Designing a minibinder against a four helix bundle protein

The target is a four helix bundle protein from the Patescibacteria group.

Target sequence: MRDIIVIKADKFAHEVYRVSRLFPKEEIYGLTSQLRRSVLSVVLNVIEGFARNRNLEYLHFLEIAYGSLKESKYLLHFCYKEDILTKKDYTVLISIAEEIGKMIWDRMKRIKNIK

Starting binder: RRRSDDDEEIDREFARLFFGDPDGYFDRDEQYRFLRRLYRRFFRGTRFGRFFRRLYRRFAGDEDFLRFLDE

Predicted complex (target, then binder):
Amino acid sequence: MRDIIVIKADKFAHEVYRVSRLFPKEEIYGLTSQLRRSVLSVVLNVIEGFARNRNLEYLHFLEIAYGSLKESKYLLHFCYKEDILTKKDYTVLISIAEEIGKMIWDRMKRIKNIK
Amino acid sequence: RRRSDDDEEIDREFARLFFGDPDGYFDRDEQYRFLRRLYRRFFRGTRFGRFFRRLYRRFAGDEDFLRFLDE
Repeated sequence: MRDIIVIKADKFAHEVYRVSRLFPKEEIYGLTSQLRRSVLSVVLNVIEGFARNRNLEYLHFLEIAYGSLKESKYLLHFCYKEDILTKKDYTVLISIAEEIGKMIWDRMKRIKNIK
Repeated sequence: RRRSDDDEEIDREFARLFFGDPDGYFDRDEQYRFLRRLYRRFFRGTRFGRFFRRLYRRFAGDEDFLRFLDE
């Protein structure tokens, strides 16, 4: 059975690729590439963490994924403020990112045994 | 043109979730270290650094943290 965080992060990355196809050409090596790299980094680090058998290693990759997701959130907001993303597209994408972030955060908390 | 009343609320909600820790995962020092690590990894030395600092100053307001970012 595939991991739900991986599934949601993968769908999020595909949606970012779809929306960013319409970004201005002058951003192809700027915002477009940086945003796309950040969402792929979330997916790949969650996958890498899930493949690990040791909790400390798993936690490490989840923390990297969480940081990459924060980068994605920042870039999405920046794109909205620069009128590159519409309010509607931003609102949908940021909501998905927040959901993924909460899932990663809850899993990290569980691994840390924070009590 | 895209600066409606909704725009201000969107920015405030973003900042609250991005710079804050609404679920209490981090204590204050951990939160500061995480945000500095994030800043240094992704934003320092780029065109985004000034925007990051401006957004933080406007909605989070801790000048001690802004100095901490440069250390």

Every structure and binding outcome here is a prediction, with no measured affinity behind it.

The first variant is F51H. Binder F51, in helix 3, rests against target Y74, H77, F78 and K81. The variant is level by the score with the starting design, which remains the parent, the best design so far. Histidine keeps Y74 and F78 and hydrogen bonds to H77, perhaps offsetting the packing it gives up.

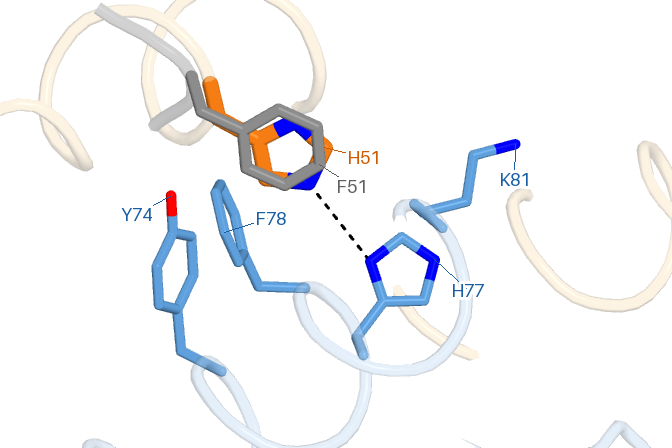
F51H, with the old side chain gray, the new one orange, and target Y74, H77, F78 and K81 blue. In every panel, a dashed line is a polar contact in that particular model; the text counts only contacts that most of the models share.

D21W+F43W changes a binder loop residue that grazes target W105 and a helix 2 residue that lies against target Y74. The result is a far poorer predicted binder and is dropped. It cannot be placed reliably on the target, so its contacts are unknown. Either bulky tryptophan could be responsible.

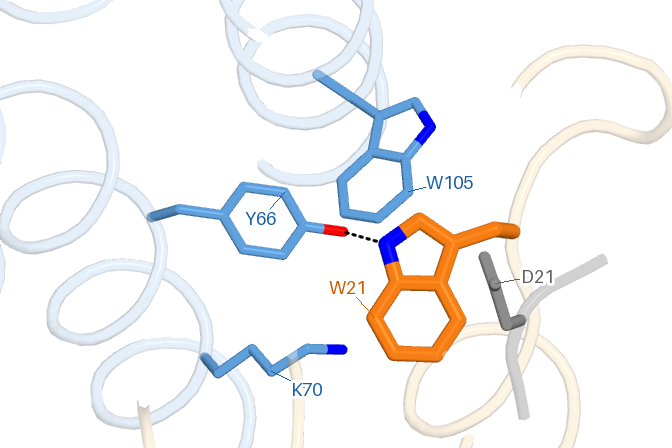
D21W with target Y66, K70 and W105.

D23F replaces a binder loop aspartate that leans on target W105. Predicted binding is about the same, and the parent stays. The phenylalanine meets target K102 instead, apparently trading one contact for another of similar worth.

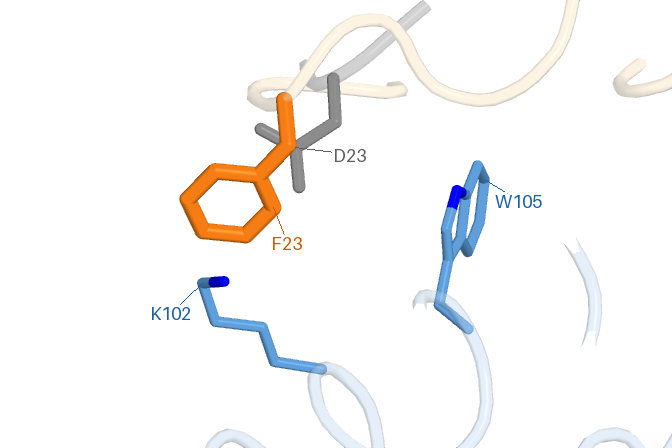
D23F with target K102 and W105.

In helix 2, F34L alters a residue lying against target Y66 and K70. The variant ties with the parent and is not kept. Leucine touches the same pair, and binder F26 gains contact with Y66, so an aromatic ring seems unnecessary at position 34.

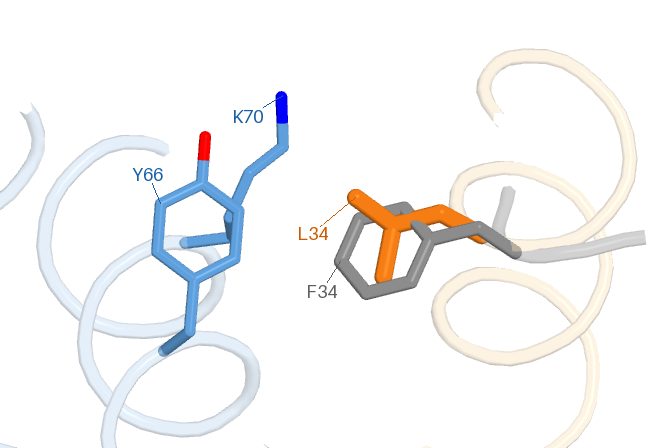
F34L with target Y66 and K70.

F18K acts on helix 1, where binder F18 sits against target K70 and Y74 and shares a backbone hydrogen bond with K70. This variant is far inferior by the score and is discarded. No dependable bound structure emerges, but lysine plausibly both removes nonpolar packing and puts a positive charge beside that of K70.

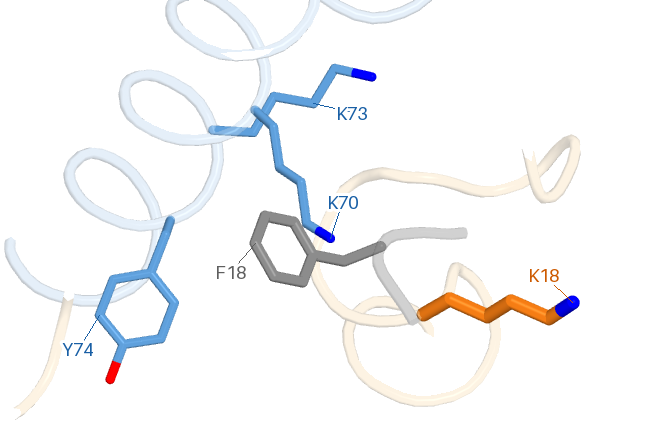
F18K with target K70, K73 and Y74.

F51Y adds a hydroxyl to the ring that touches target Y74, H77, F78 and K81. It is neither a better nor a poorer predicted binder, so F51 stays. Tyrosine hydrogen bonds to H77 but loses K81, and binder R3 comes near that like-charged lysine. Gains and costs may cancel.

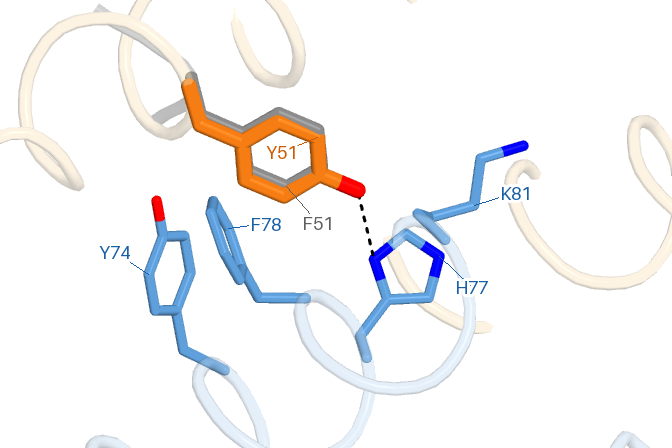
F51Y with target Y74, H77, F78 and K81.

F48L changes a helix 3 residue nestled among target L31, Q34, Y74, L75 and F78, with a backbone hydrogen bond to Y74. The variant is superior by the score and becomes the parent. Leucine gives up L31 and Q34 but keeps the rest. Meanwhile binder L38 and F43 reach target E71, and binder R47 settles against target F78. The smaller nonpolar side chain probably lets helices 2 and 3 seat better, which would explain how a residue can touch less while the whole design gains.

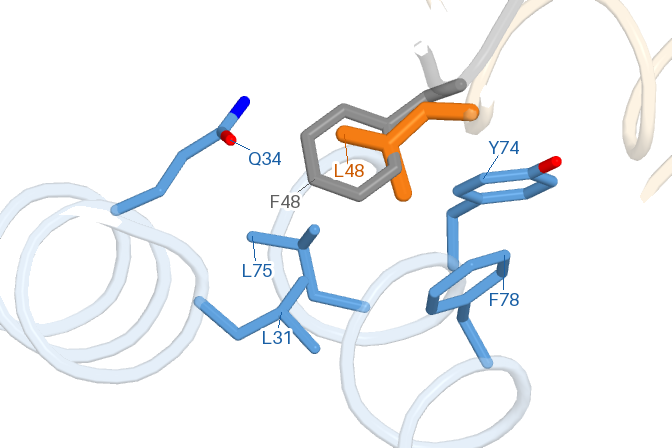
F48L with target L31, Q34, Y74, L75 and F78.

F51H now appears alongside L48, again replacing the ring against target Y74, H77, F78 and K81. Predicted binding hardly moves, and the parent is retained. Histidine contacts Y74, F78 and K81, while binder Y25 picks up target K109. This site seems to accept rings of differing polarity.

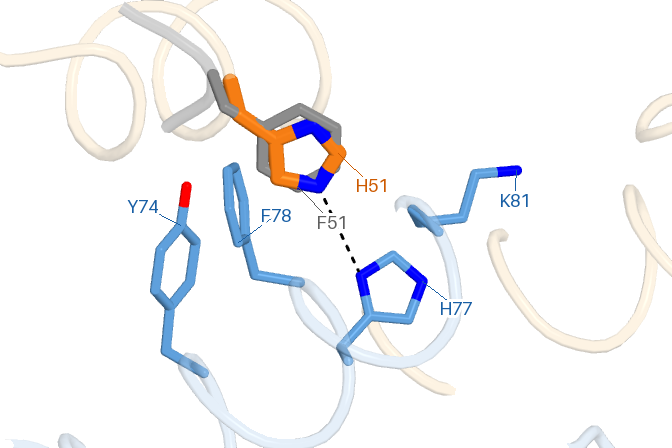
F51H in the L48 background, with target Y74, H77, F78 and K81.

R1N+L55M alters the binder's first residue, which has no persistent target contact in this parent, and a helix 3 leucine touching target H77. The pair gives a poorer predicted binder and is set aside. N1 finds no lasting partner, and M55 still touches H77. Binder F14 loses target I94, and binder L38 shifts from target E71 to G67. The binder may sit less snugly, though neither mutation can be singled out.

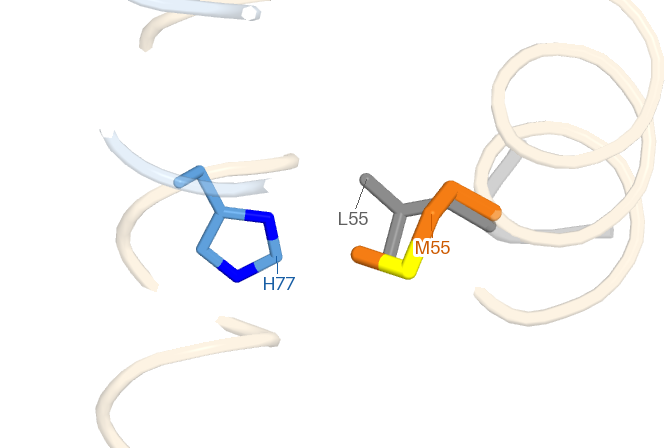
L55M with target H77.

S4D puts an acid at a binder loop position with no regular partner on the target. The variant is comparable by the score and is not carried forward. D4 forms a salt bridge with target K87, but an ion pair on a presumably mobile, wet loop may be worth little.

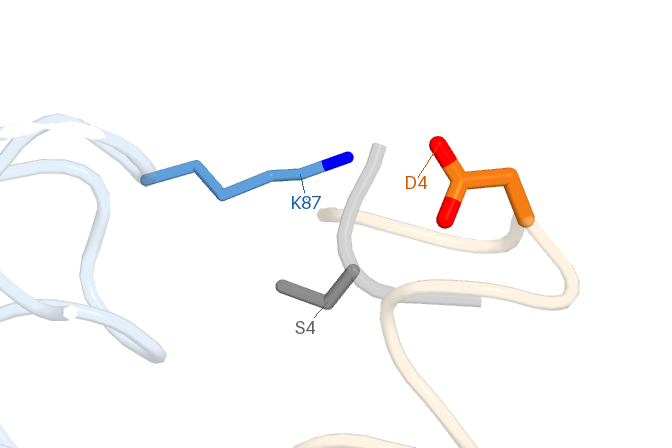
S4D with target K87, the old binder laid onto the new pose.

F14Q exchanges a helix 1 ring that spans target K73, Y74, H77 and I94. It is a far poorer predicted binder, and F14 stays. Glutamine holds H77 and I94 but loses K73 and Y74, while binder D11 gains packing against H77. A flexible, polar amide probably cannot replace the broad nonpolar face of the ring.

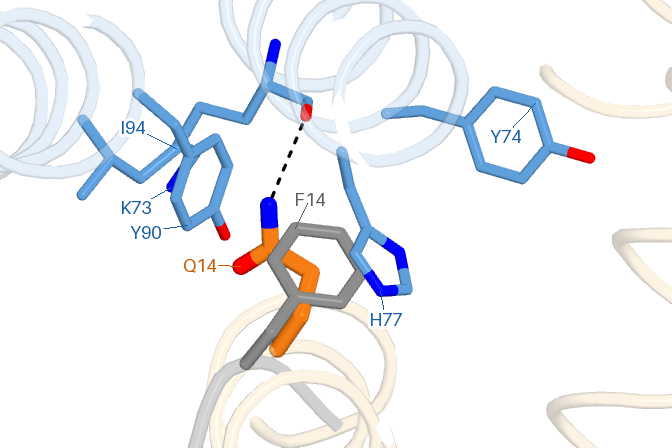
F14Q with target K73, Y74, H77, Y90 and I94.

In helix 2, F42S replaces a ring lying against target E71. This is a better predicted binder, so the parent now carries F48L+F42S. Serine hydrogen bonds to E71 and has a backbone hydrogen bond with target Q34, and binder R41 forms a salt bridge with E71. The likely lesson is that a carboxylate is better served by a hydroxyl and a positive charge than by a greasy ring.

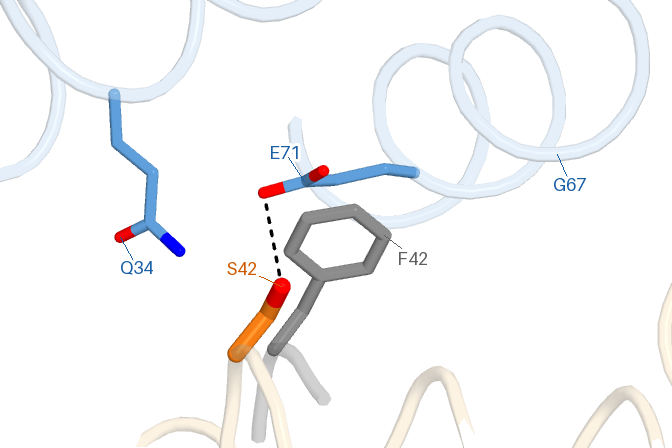
F42S with target Q34, G67 and E71.

D6E lengthens a helix 1 acid that only brushes target K87 in this parent. By the score nothing much changes, and the mutation is not adopted. Glutamate reaches far enough to form a salt bridge with K87, but competition from water may leave little net benefit.

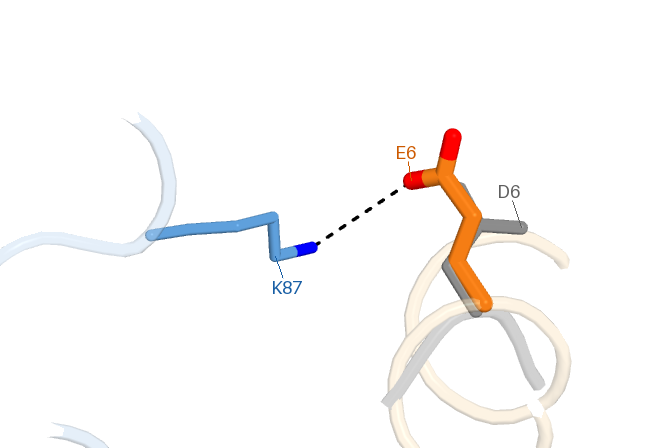
D6E with target K87.

D23F returns on the current parent, where the loop aspartate still touches target W105. The two designs are similar predicted binders, so D23 stays. The ring now contacts both target K102 and W105, and the contacts do not explain why this brings no gain.

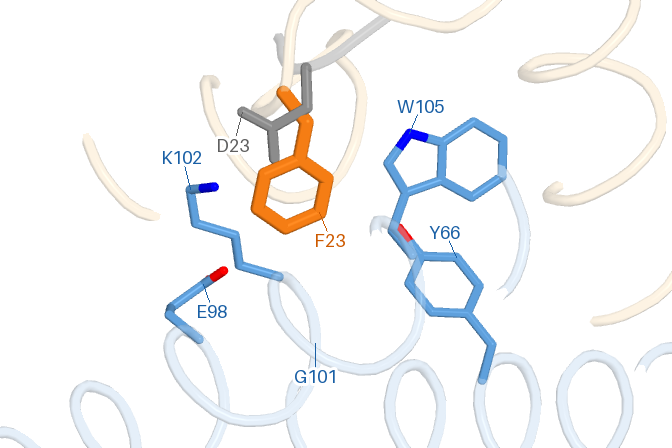
D23F with target Y66, E98, G101, K102 and W105.

F14T+L38R changes the helix 1 ring over target K73, Y74, H77 and I94, along with a helix 2 leucine against target K70 and E71. The variant is far inferior by the score and is rejected. Its placement on the target is too uncertain to assign contacts. Loss of the ring is a plausible cause, given F14Q, but an arginine near K70 could also contribute.

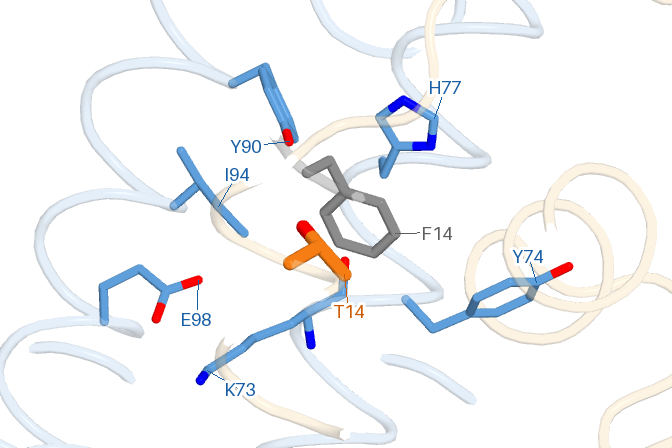
F14T laid onto the earlier design's pose, with target K73, Y74, H77, Y90, I94 and E98.

I10A shortens a helix 1 side chain that fits among target Y80, K87 and Y90. It makes a poorer predicted binder, and I10 is retained. Alanine only skims target H77 and Y80, while binder D11 gains packing against H77 and binder L55 loses it. A methyl group is probably too small to fill the space beside the two tyrosines.

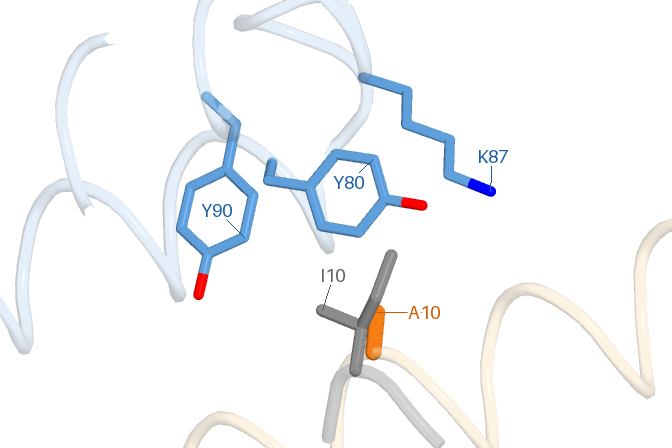
I10A with target Y80, K87 and Y90.

D6E+F34S changes the acid that brushes target K87 and the helix 2 ring that now covers target Y66, G67 and K70. The variant is superior by the score and becomes the parent. E6 forms a salt bridge with K87. Binder S34 and Q31 both hydrogen bond to K70, which loses its backbone hydrogen bond with binder F18. Since D6E alone is neutral on the same parent, the gain likely depends on F34S, alone or together with E6. Removing the ring may let polar groups gather around the lysine's charged tip, something the nonpolar leucine of F34L could not offer.

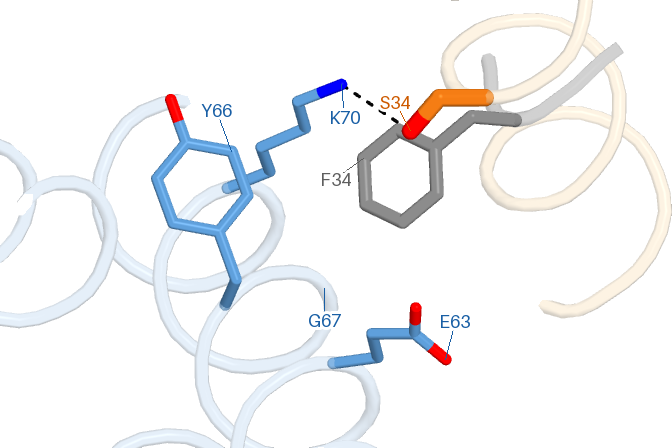
F34S with target E63, Y66, G67 and K70.

The best design overall carries D6E+F34S+F42S+F48L and is a far better predicted binder than the start.

Final binder: RRRSDEDEEIDREFARLFFGDPDGYFDRDEQYRSLRRLYRRSFRGTRLGRFFRRLYRRFAGDEDFLRFLDE

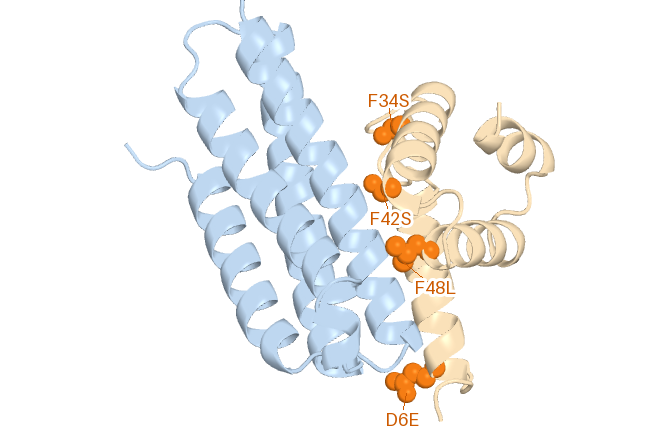
The final complex, with the target pale blue, the binder pale orange, and side chains that differ from the start as orange spheres.

The predictions favor a nonpolar core built around target Y74, H77 and F78. On binder helix 1, that means keeping the rings of F14 and F18, along with a substantial nonpolar side chain at position 10 against target Y80 and Y90. On helix 3, leucine is preferred to phenylalanine at position 48, while position 51 accepts phenylalanine, tyrosine or histidine. Binder F43, F52 and L55 also line this surface, though no variant tests them individually.

Where binder helix 2 faces target K70 and E71, the predictions favor small hydrogen-bonding side chains: serines at positions 34 and 42, supported by binder Q31 and R41. An added salt bridge to target K87 or a ring at binder loop position 23 does little alone. The changes to avoid are polar or charged replacements at binder positions 14 and 18 and truncation at position 10. The pairs D21W+F43W, R1N+L55M and F14T+L38R are also disfavored, with each mutation's share unresolved.